A proline set into a helix is the most distinctive residue of this site on the target, a GNAT family N-acetyltransferase from Actinomycetes. Several leucines lie nearby, along with arginines and acidic side chains. The binder is a helical minibinder of 81 residues.

Target sequence: MTMPTRVRRAEVSDLPFILRQEREYMETIEPHALLGWLTVLDQNLELWIDCLPHTFVCPDADGRPLGYVMGSLDGDKATLVSISVLAGRRRRGLGRLLLEAFEQDAGSSGARVLEIAVYPGNQAHLLYRAAGYEATGQDGEFVLFSKTLGAATGGNRAVLR

Starting binder: MDDDDAVFEEALALLAGRGHPLSPAERELARELRRARRERGPGFPEYVRELIDEFRADYIRTGDDDVLRLIILLRLILRRI

Here is the predicted structure of the unmutated complex.
């Protein structure tokens, strides 16, 4: 097939799929944090509804989601809130495809810095390093990764130093 | 259609979205909410929050996506009122 796999923007109706993946992640990778995560469910749902404009789904041929990426934008900083690919559907290209959708959307929305907090038991750090992210610190148990996006050379040049 | 009723139709449309037809429970909840808004007036937002609390407890216990969809419906309505 010569046409590449595409992503689509998430809709409200995708939230149950996304939340199921988040819950499964908490149950299997961060079980110590599950109860805390459940106690702030309402706050997370509000955040995720607000994040939908920066959230993308990778569908199968029938339109069913195989994975998602959820971003959040605050000024010139974009945060990768969550990314997941269904177990058994983890072809190496899907994670990269979703990360690229987050990056392209973030850049188009004015972001200059991309940030990710990665739990050490999560193998996704391999994906981020391959995509040019660098470890920049630690926040509790999480390793912080960031990547600076290039600025347009014809854009705003700082007049002040 | 009443301007107050538009919020329920819009929330239901968002929830139905891509390939997720509305369940009987979702349709019934929306009908109950329309009635409750007329009956409770200014007390309606607190009624919605009470329902969210009850369904959240159920979702925490069960992990049931059908319950989660009811919570999402309630959140969408609460955000618009």
């Amino acid at each position: 097939m010569t046409m590449p796999t595409r992503v689509r923007r998430a809709e409200v109706s995708d939230l149950p799929f996304i939340l199921r993946q988040e819950r499964e992640y908490m149950e299997t990778i961060e079980p110590h944090a599950l109860l805390g995560w459940l106690t702030v469910l309402d706050q997370n749902l509000e955040l995720w509804i607000d994040c939908l404009p920066h959230t993308f789904v990778c569908p199968d041929a029938d339109g069913r989601p195989l994975g998602y990426v959820m971003g959040s934008l605050d000024g010139d900083k974009a945060t990768l809130v969550s990314i997941s690919v269904l177990a058994g559907r983890r072809r190496r290209g899907l994670g990269r495809l979703l990360l690229e959708a987050f990056e392209q959307d973030a850049g188009s929305s004015g972001a200059r810095v991309l940030e990710i907090a990665v739990y050490p038991g999560n193998q996704a750090h391999l994906l981020y390093r391959a995509a040019g992210y660098e470890a920049t610190g630690q926040d509790g148990e999480f390793v912080l990764f960031s990547k600076t996006l290039g600025a347009a050379t014809g854009g705003n040049r700082a007049v002040l130093r | 259609m009443d301007d107050d009723d538009a919020v329920f139709e819009e929330a239901l449309a968002l929830l139905a979205g891509r390939g997720h037809p509305l369940s009987p429970a979702e349709r019934e909840l929306a009908r109950e909410l329309r009635r409750a808004r007329r009956e409770r007036g200014p007390g309606f937002p607190e009624y919605v929050r009470e329902l969210i609390d009850e369904f959240r407890a159920d979702y925490i216990r069960t992990g049931d996506d059908d319950v989660l969809r009811l919570i999402i419906l309630l959140r969408l309505i609460l955000r618009r009122i």

All structures and outcomes here come from a prediction model, and none has been tested experimentally. Every substitution is in the binder, and each variant is built on and compared with the reference, meaning the best design so far.

## Variant 1: I72→A, R79→H

Both sit in helix 4. I72 rests on the target's L15 and P16, while R79 lies against target E46 and I49 and forms salt bridges with E46 and D50. Set against the reference, this variant is predicted to be a far weaker binder. It has no reliable pose, but losing hydrophobic bulk and a positive charge together is a plausible cause.

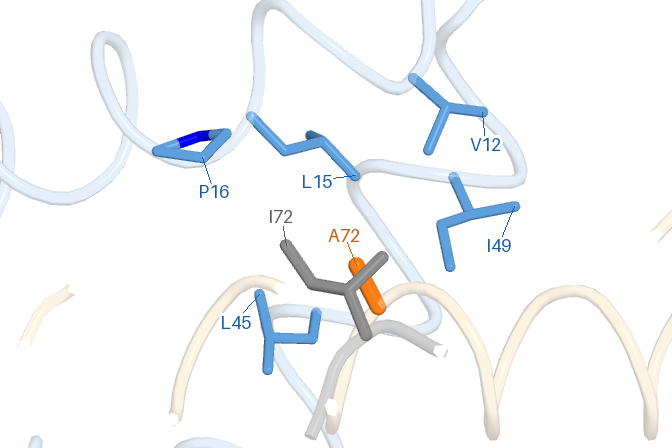
I72→A near target L15 and P16, with the old side chain gray, the new one orange and target residues blue. These views use one predicted model apiece and draw its polar contacts as dashes; the text counts only contacts that most of the models share.

## Variant 2: L14→F, I60→L

L14 in helix 1 touches target V12. I60 in helix 3 touches target L38 and has a backbone hydrogen bond with R23. Given these substitutions, the variant is expected to fall far short of the reference. Both hydrophobic contacts survive and the hydrogen bond goes, which hardly explains so large a drop.

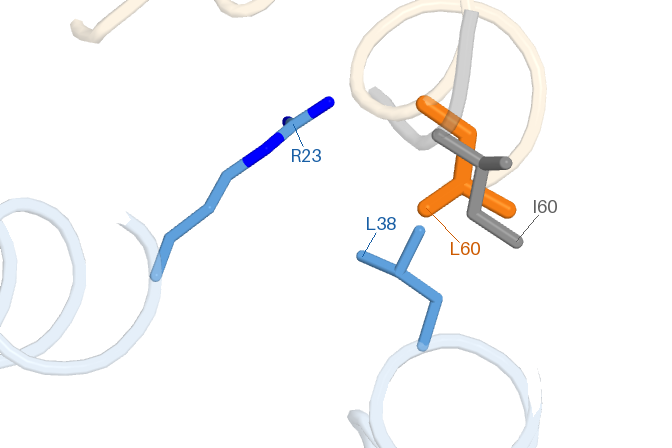
I60→L beside target R23 and L38.

## Variant 3: Y59→H, D65→E

Y59 in helix 3 covers target L19 and L41 and has a backbone hydrogen bond with R23. D65 in helix 4 pairs with target R20. The model estimates that binding diminishes sharply, and it cannot place the binder confidently. Glutamate keeps the charge, so the smaller, more polar histidine is the likelier culprit.

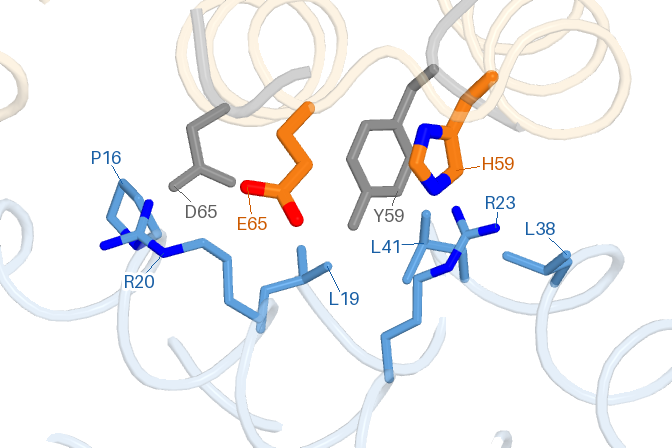
Y59→H and D65→E near target L19, R20, R23 and L41.

## Variant 4: L68→F, I71→M

In helix 4, L68 contacts target P16, L19 and L45, while I71 only grazes L45. For this pair, the model expects binding to rise, making it the new reference. F68 keeps the leucine's partners and adds target L15, and M71 reaches target D42. The larger ring and longer chain probably fill the space between the target's helices better, though the credit cannot be divided.

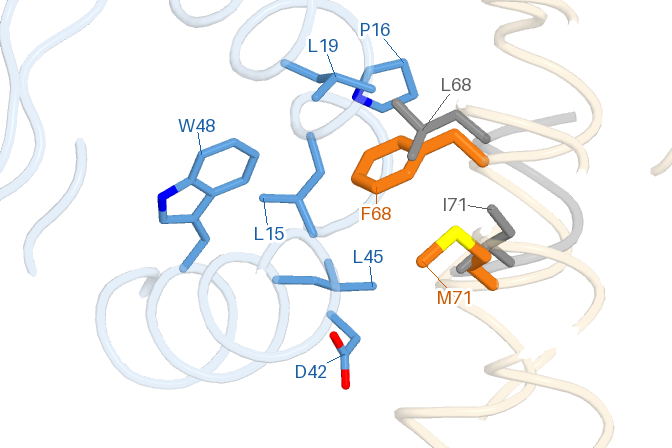
L68→F and I71→M among target L15, P16, L19, D42 and L45.

## Variant 5: R56→L, Y59→N

In helix 3, R56 touches target L41 and forms a salt bridge with D42. Y59 covers target L19 and L41 and hydrogen-bonds to R23. As far as predicted binding goes, the pair is highly detrimental. L56 keeps L41 but cannot form the salt bridge, and N59 has no lasting contact. F68 also loses target L15 and L45, suggesting that the damage spreads.

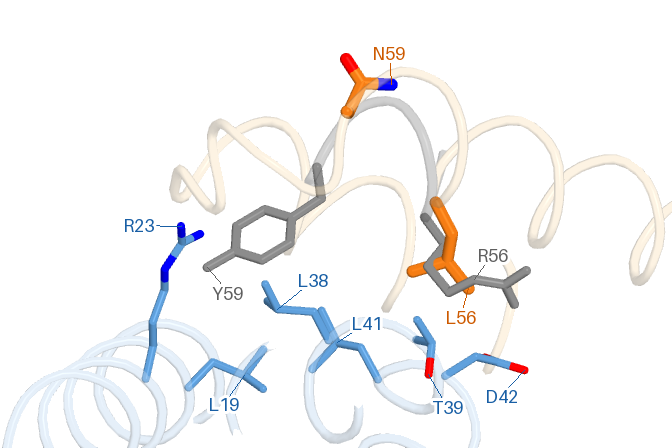
R56→L and Y59→N near target L19, R23, L41 and D42.

## Variant 6: Y59→H, D65→R

Y59 again starts on target L19, L41 and R23, with D65 paired to target R20. Relative to the reference, the modelled interaction is weaker. H59 keeps the R23 hydrogen bond but loses both leucines. R65 finds target E27 yet sits near the like-charged R23, while binder D66 takes over R20. The new salt bridges apparently fail to cover the losses.

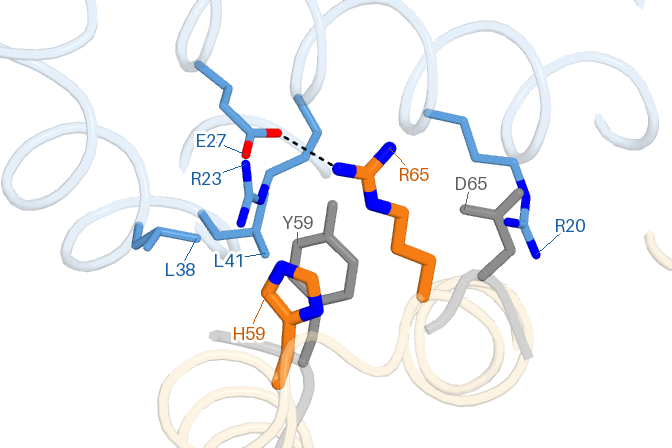
D65→R and Y59→H near target R20, R23 and E27, with the old binder laid onto the new pose.

## Variant 7: G17→A, R75→E

Loop residue G17 brushes target E11 and S13. R75 in helix 4 lies along target L45, E46 and I49, forming a salt bridge with E46. This variant is a stronger binder in the prediction and becomes the reference.

A17 makes a backbone hydrogen bond with target S13, and F68 now reaches target W48. E75 keeps the packing but puts a negative charge beside E46, so that salt bridge seems dispensable. Alanine may steady the loop, although neither substitution is tested alone.

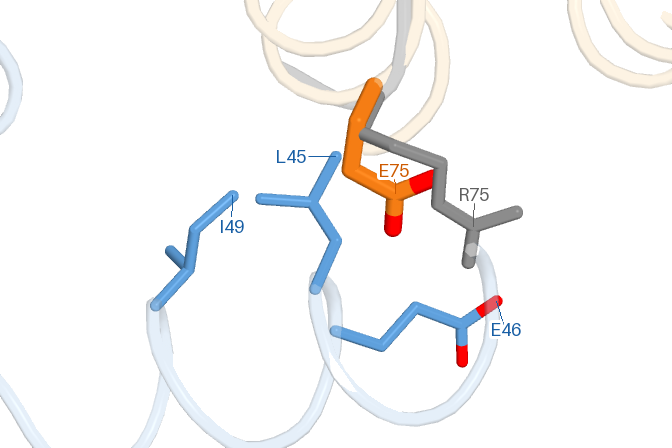
R75→E against target L45, E46 and I49.

## Variant 8: R56→V, M71→V

R56 and M71 both touch target L41 and D42, and R56 forms the salt bridge with D42. With two valines, the variant is expected to bind less well than the reference. V56 keeps only L41, V71 just skims target L45, and F68 loses target W48. Valine is probably too short to reach D42 from either position.

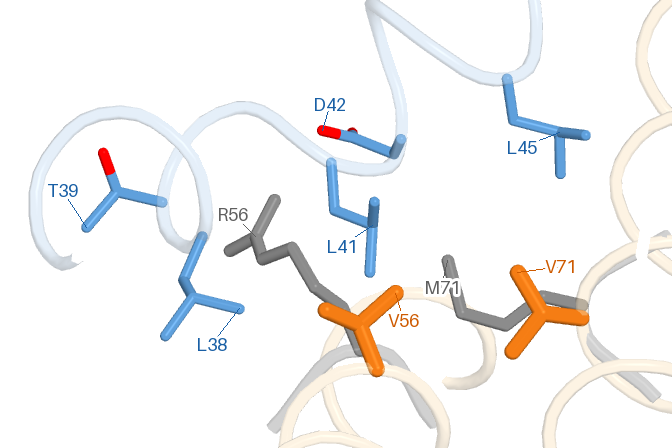
R56→V and M71→V near target L41, D42 and L45.

## Variant 9: A17→G, L76→S

A17 has its backbone hydrogen bond with target S13, and L76 in helix 4 rests on target V12. The model estimates that the pair reduces binding. Glycine loses the hydrogen bond and serine no longer holds V12. A looser loop, lost hydrophobic contact or both could be responsible.

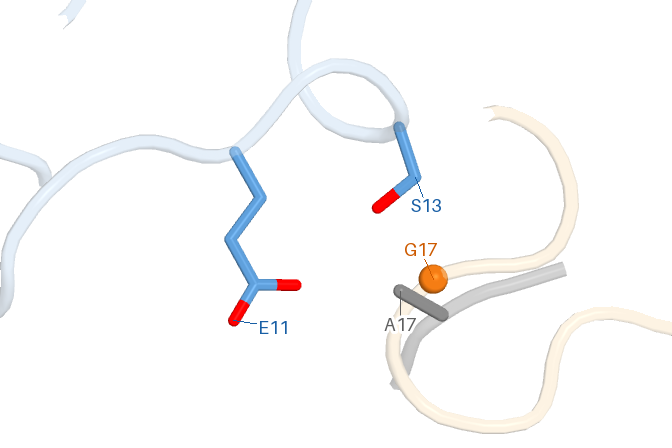
A17→G beside target E11 and S13.

## Variant 10: F8→Y, D65→E

F8 in helix 1 has no stable target contact, while D65 lies against target R20 in a salt bridge. Here the model expects binding to improve, and both substitutions carry forward. Y8 still makes no stable contact and E65 keeps the bridge, so the contacts leave the gain unexplained. The result does support blaming histidine in variant 3, albeit in a different background.

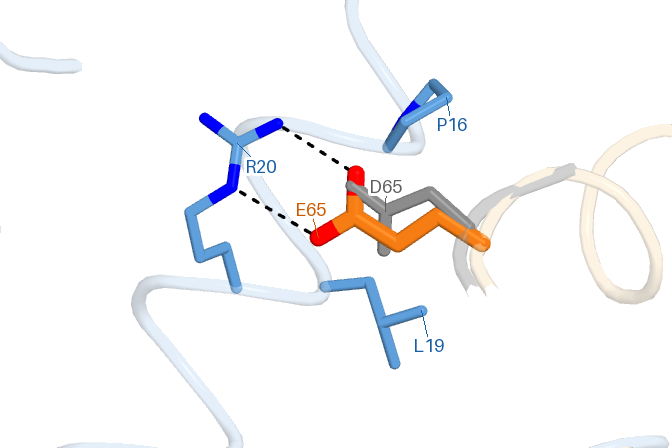
D65→E near target P16, L19 and R20.

## Variant 11: D2→S, V7→I

Neither D2, in the N-terminal loop, nor V7, in helix 1, holds a contact with the target. For predicted binding, the pair is about neutral, and the reference stays. The new side chains also lie outside the interface, which probably explains why so little changes.

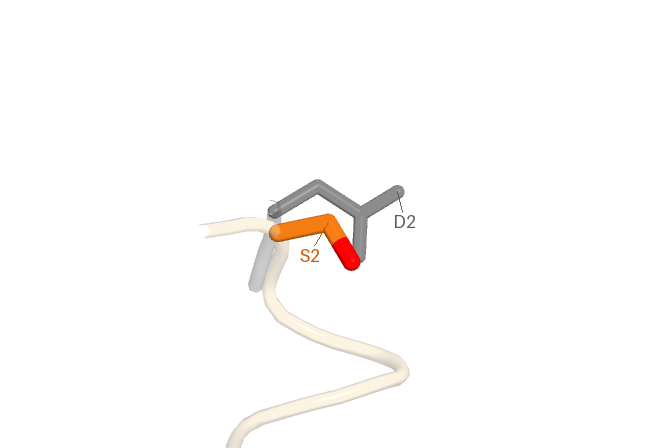
D2→S, with no target residue close enough to draw.

## Variant 12: L14→P, A17→L

L14 touches target V12, and in this reference A17 only brushes target E11 and S13. These substitutions make the modelled interaction much weaker. P14 still meets V12 and L17 adds nothing, while binder R18, R69 and M71 each lose a contact. Proline lacks a backbone NH and may distort helix 1.

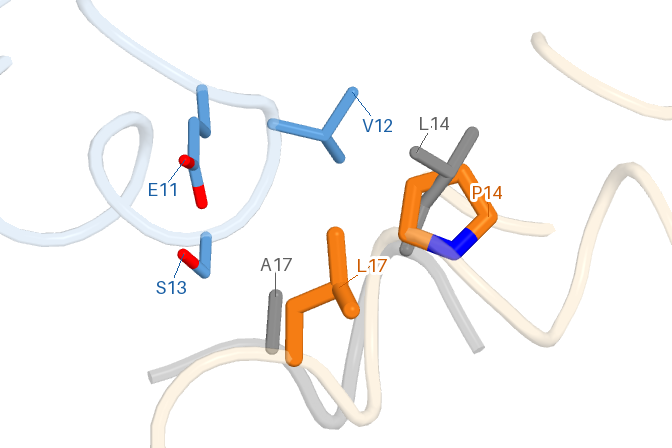
L14→P and A17→L near target E11, V12 and S13.

## Variant 13: Y59→Q, F68→V

Y59 covers target L19, L38 and L41 and hydrogen-bonds to R23. F68 spans target L15, P16, L19, L41, L45 and W48. Against the reference, this is predicted to be a much poorer binder. Q59 retains L41 and a backbone hydrogen bond with R23, while V68 reaches only P16 and L19. Removing both rings likely leaves the hydrophobic center underfilled.

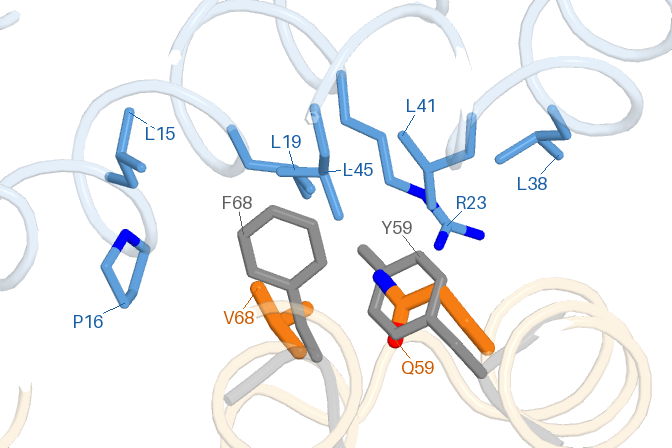
F68→V and Y59→Q near target L15, P16, L19, R23, L41 and L45.

## Variant 14: R18→D, R79→T

Loop residue R18 lies against target R8 and E11, despite sharing a charge with R8. R79 touches target I49, hydrogen-bonds to the E46 backbone and pairs with D50. The variant is expected to trail the reference. D18 gains a hydrogen bond with target S13 but sits near the acidic E11 and D14, and T79 loses its hold. Both ends of the site seem to suit a long, positive side chain better.

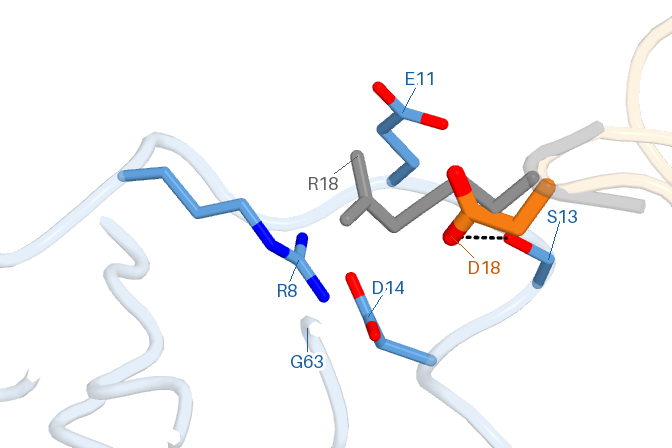
R18→D near target R8, E11, S13 and D14.

## Variant 15: R56→F, M71→F

Both residues contact target L41 and D42, with R56 adding its salt bridge and a hydrogen bond to the T39 backbone. The model estimates a steep loss of binding and finds no dependable pose. Rigid rings may crowd this spot, and neither can pair with the aspartate.

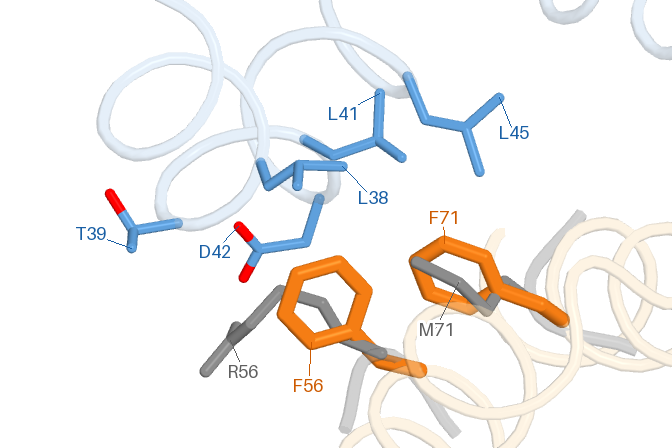
R56→F and M71→F near target T39, L41 and D42.

## Variant 16: A17→S, R69→Y

A17 lightly touches target E11 and S13, and R69 in helix 4 rests on target P16. The model expects binding to fall a long way. Yet S17 hydrogen-bonds to both E11 and S13, and Y69 stays on P16. M71 loses target L41, but the contacts do not account for the size of the drop.

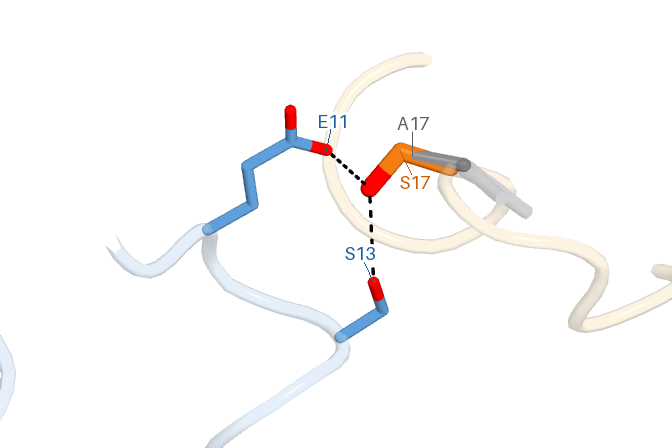
A17→S beside target E11 and S13.

## Variant 17: Y59→L, I72→F

Y59 contacts target L19, L38, L41 and R23, while I72 sits on target L15, P16 and L45. In terms of predicted binding, the pair is very harmful, and no convincing pose emerges. Leucine lacks tyrosine's reach and hydroxyl, and phenylalanine may be too bulky beside the binder's F68.

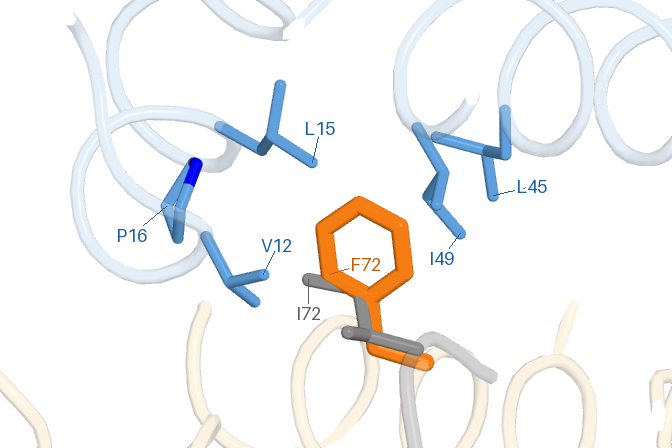
I72→F near target L15, P16 and L45.

## Variant 18: R18→Y, I72→Y

R18 lies along target R8 and E11, and I72 on target L15, P16 and L45. Relative to the reference, the predicted interaction is far weaker, again without a trustworthy pose. Alanine, phenylalanine and tyrosine at 72 all accompany this result, hinting at a tight size requirement, though each comes with a second substitution.

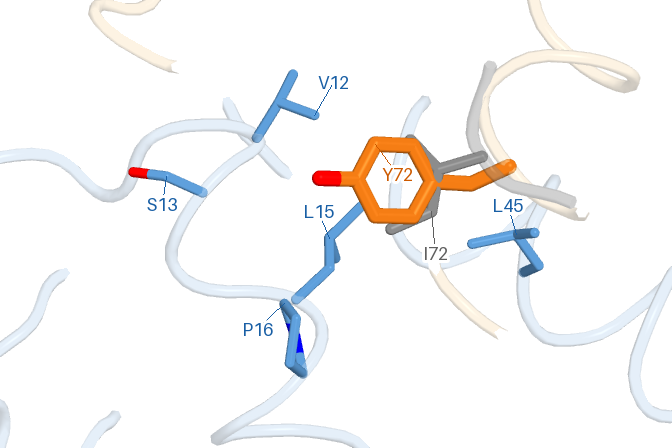
I72→Y near target L15, P16 and L45.

## What this target wants

The best design is variant 10, which carries F8→Y, G17→A, D65→E, L68→F, I71→M and R75→E. It has a confidently modelled interface and is predicted to bind far better than the start.

Final binder: MDDDDAVYEEALALLAARGHPLSPAERELARELRRARRERGPGFPEYVRELIDEFRADYIRTGDEDVFRLMILLELILRRI

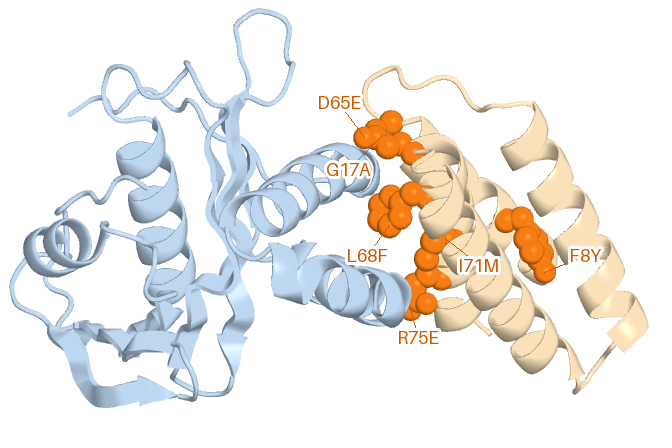
The final complex, with the target pale blue, the binder pale orange and side chains that differ from the start as orange spheres.

Because the substitutions come in pairs, preferences at single positions are inferences. The predictions favor a hydrophobic center, with a ring at binder position 68 spanning the target's leucines, P16 and W48, and a medium-sized aliphatic residue at 72. Tyrosine at 59 supplies both leucine packing and a hydrogen bond to target R23. Flexible methionine suits 71, and leucines at 14 and 76 cover target V12.

Around the rim, they favor an acid at binder position 65 for target R20, and arginines at 56 for target D42, 79 for target D50, 18 beside target E11 and 69 over target P16. Alanine suits 17, and 75 tolerates glutamate.

They argue against shrinking the central side chains, placing rings at 56, 71 or 72, and putting proline in helix 1. Extra hydrogen bonds or salt bridges alone do not guarantee better predicted binding.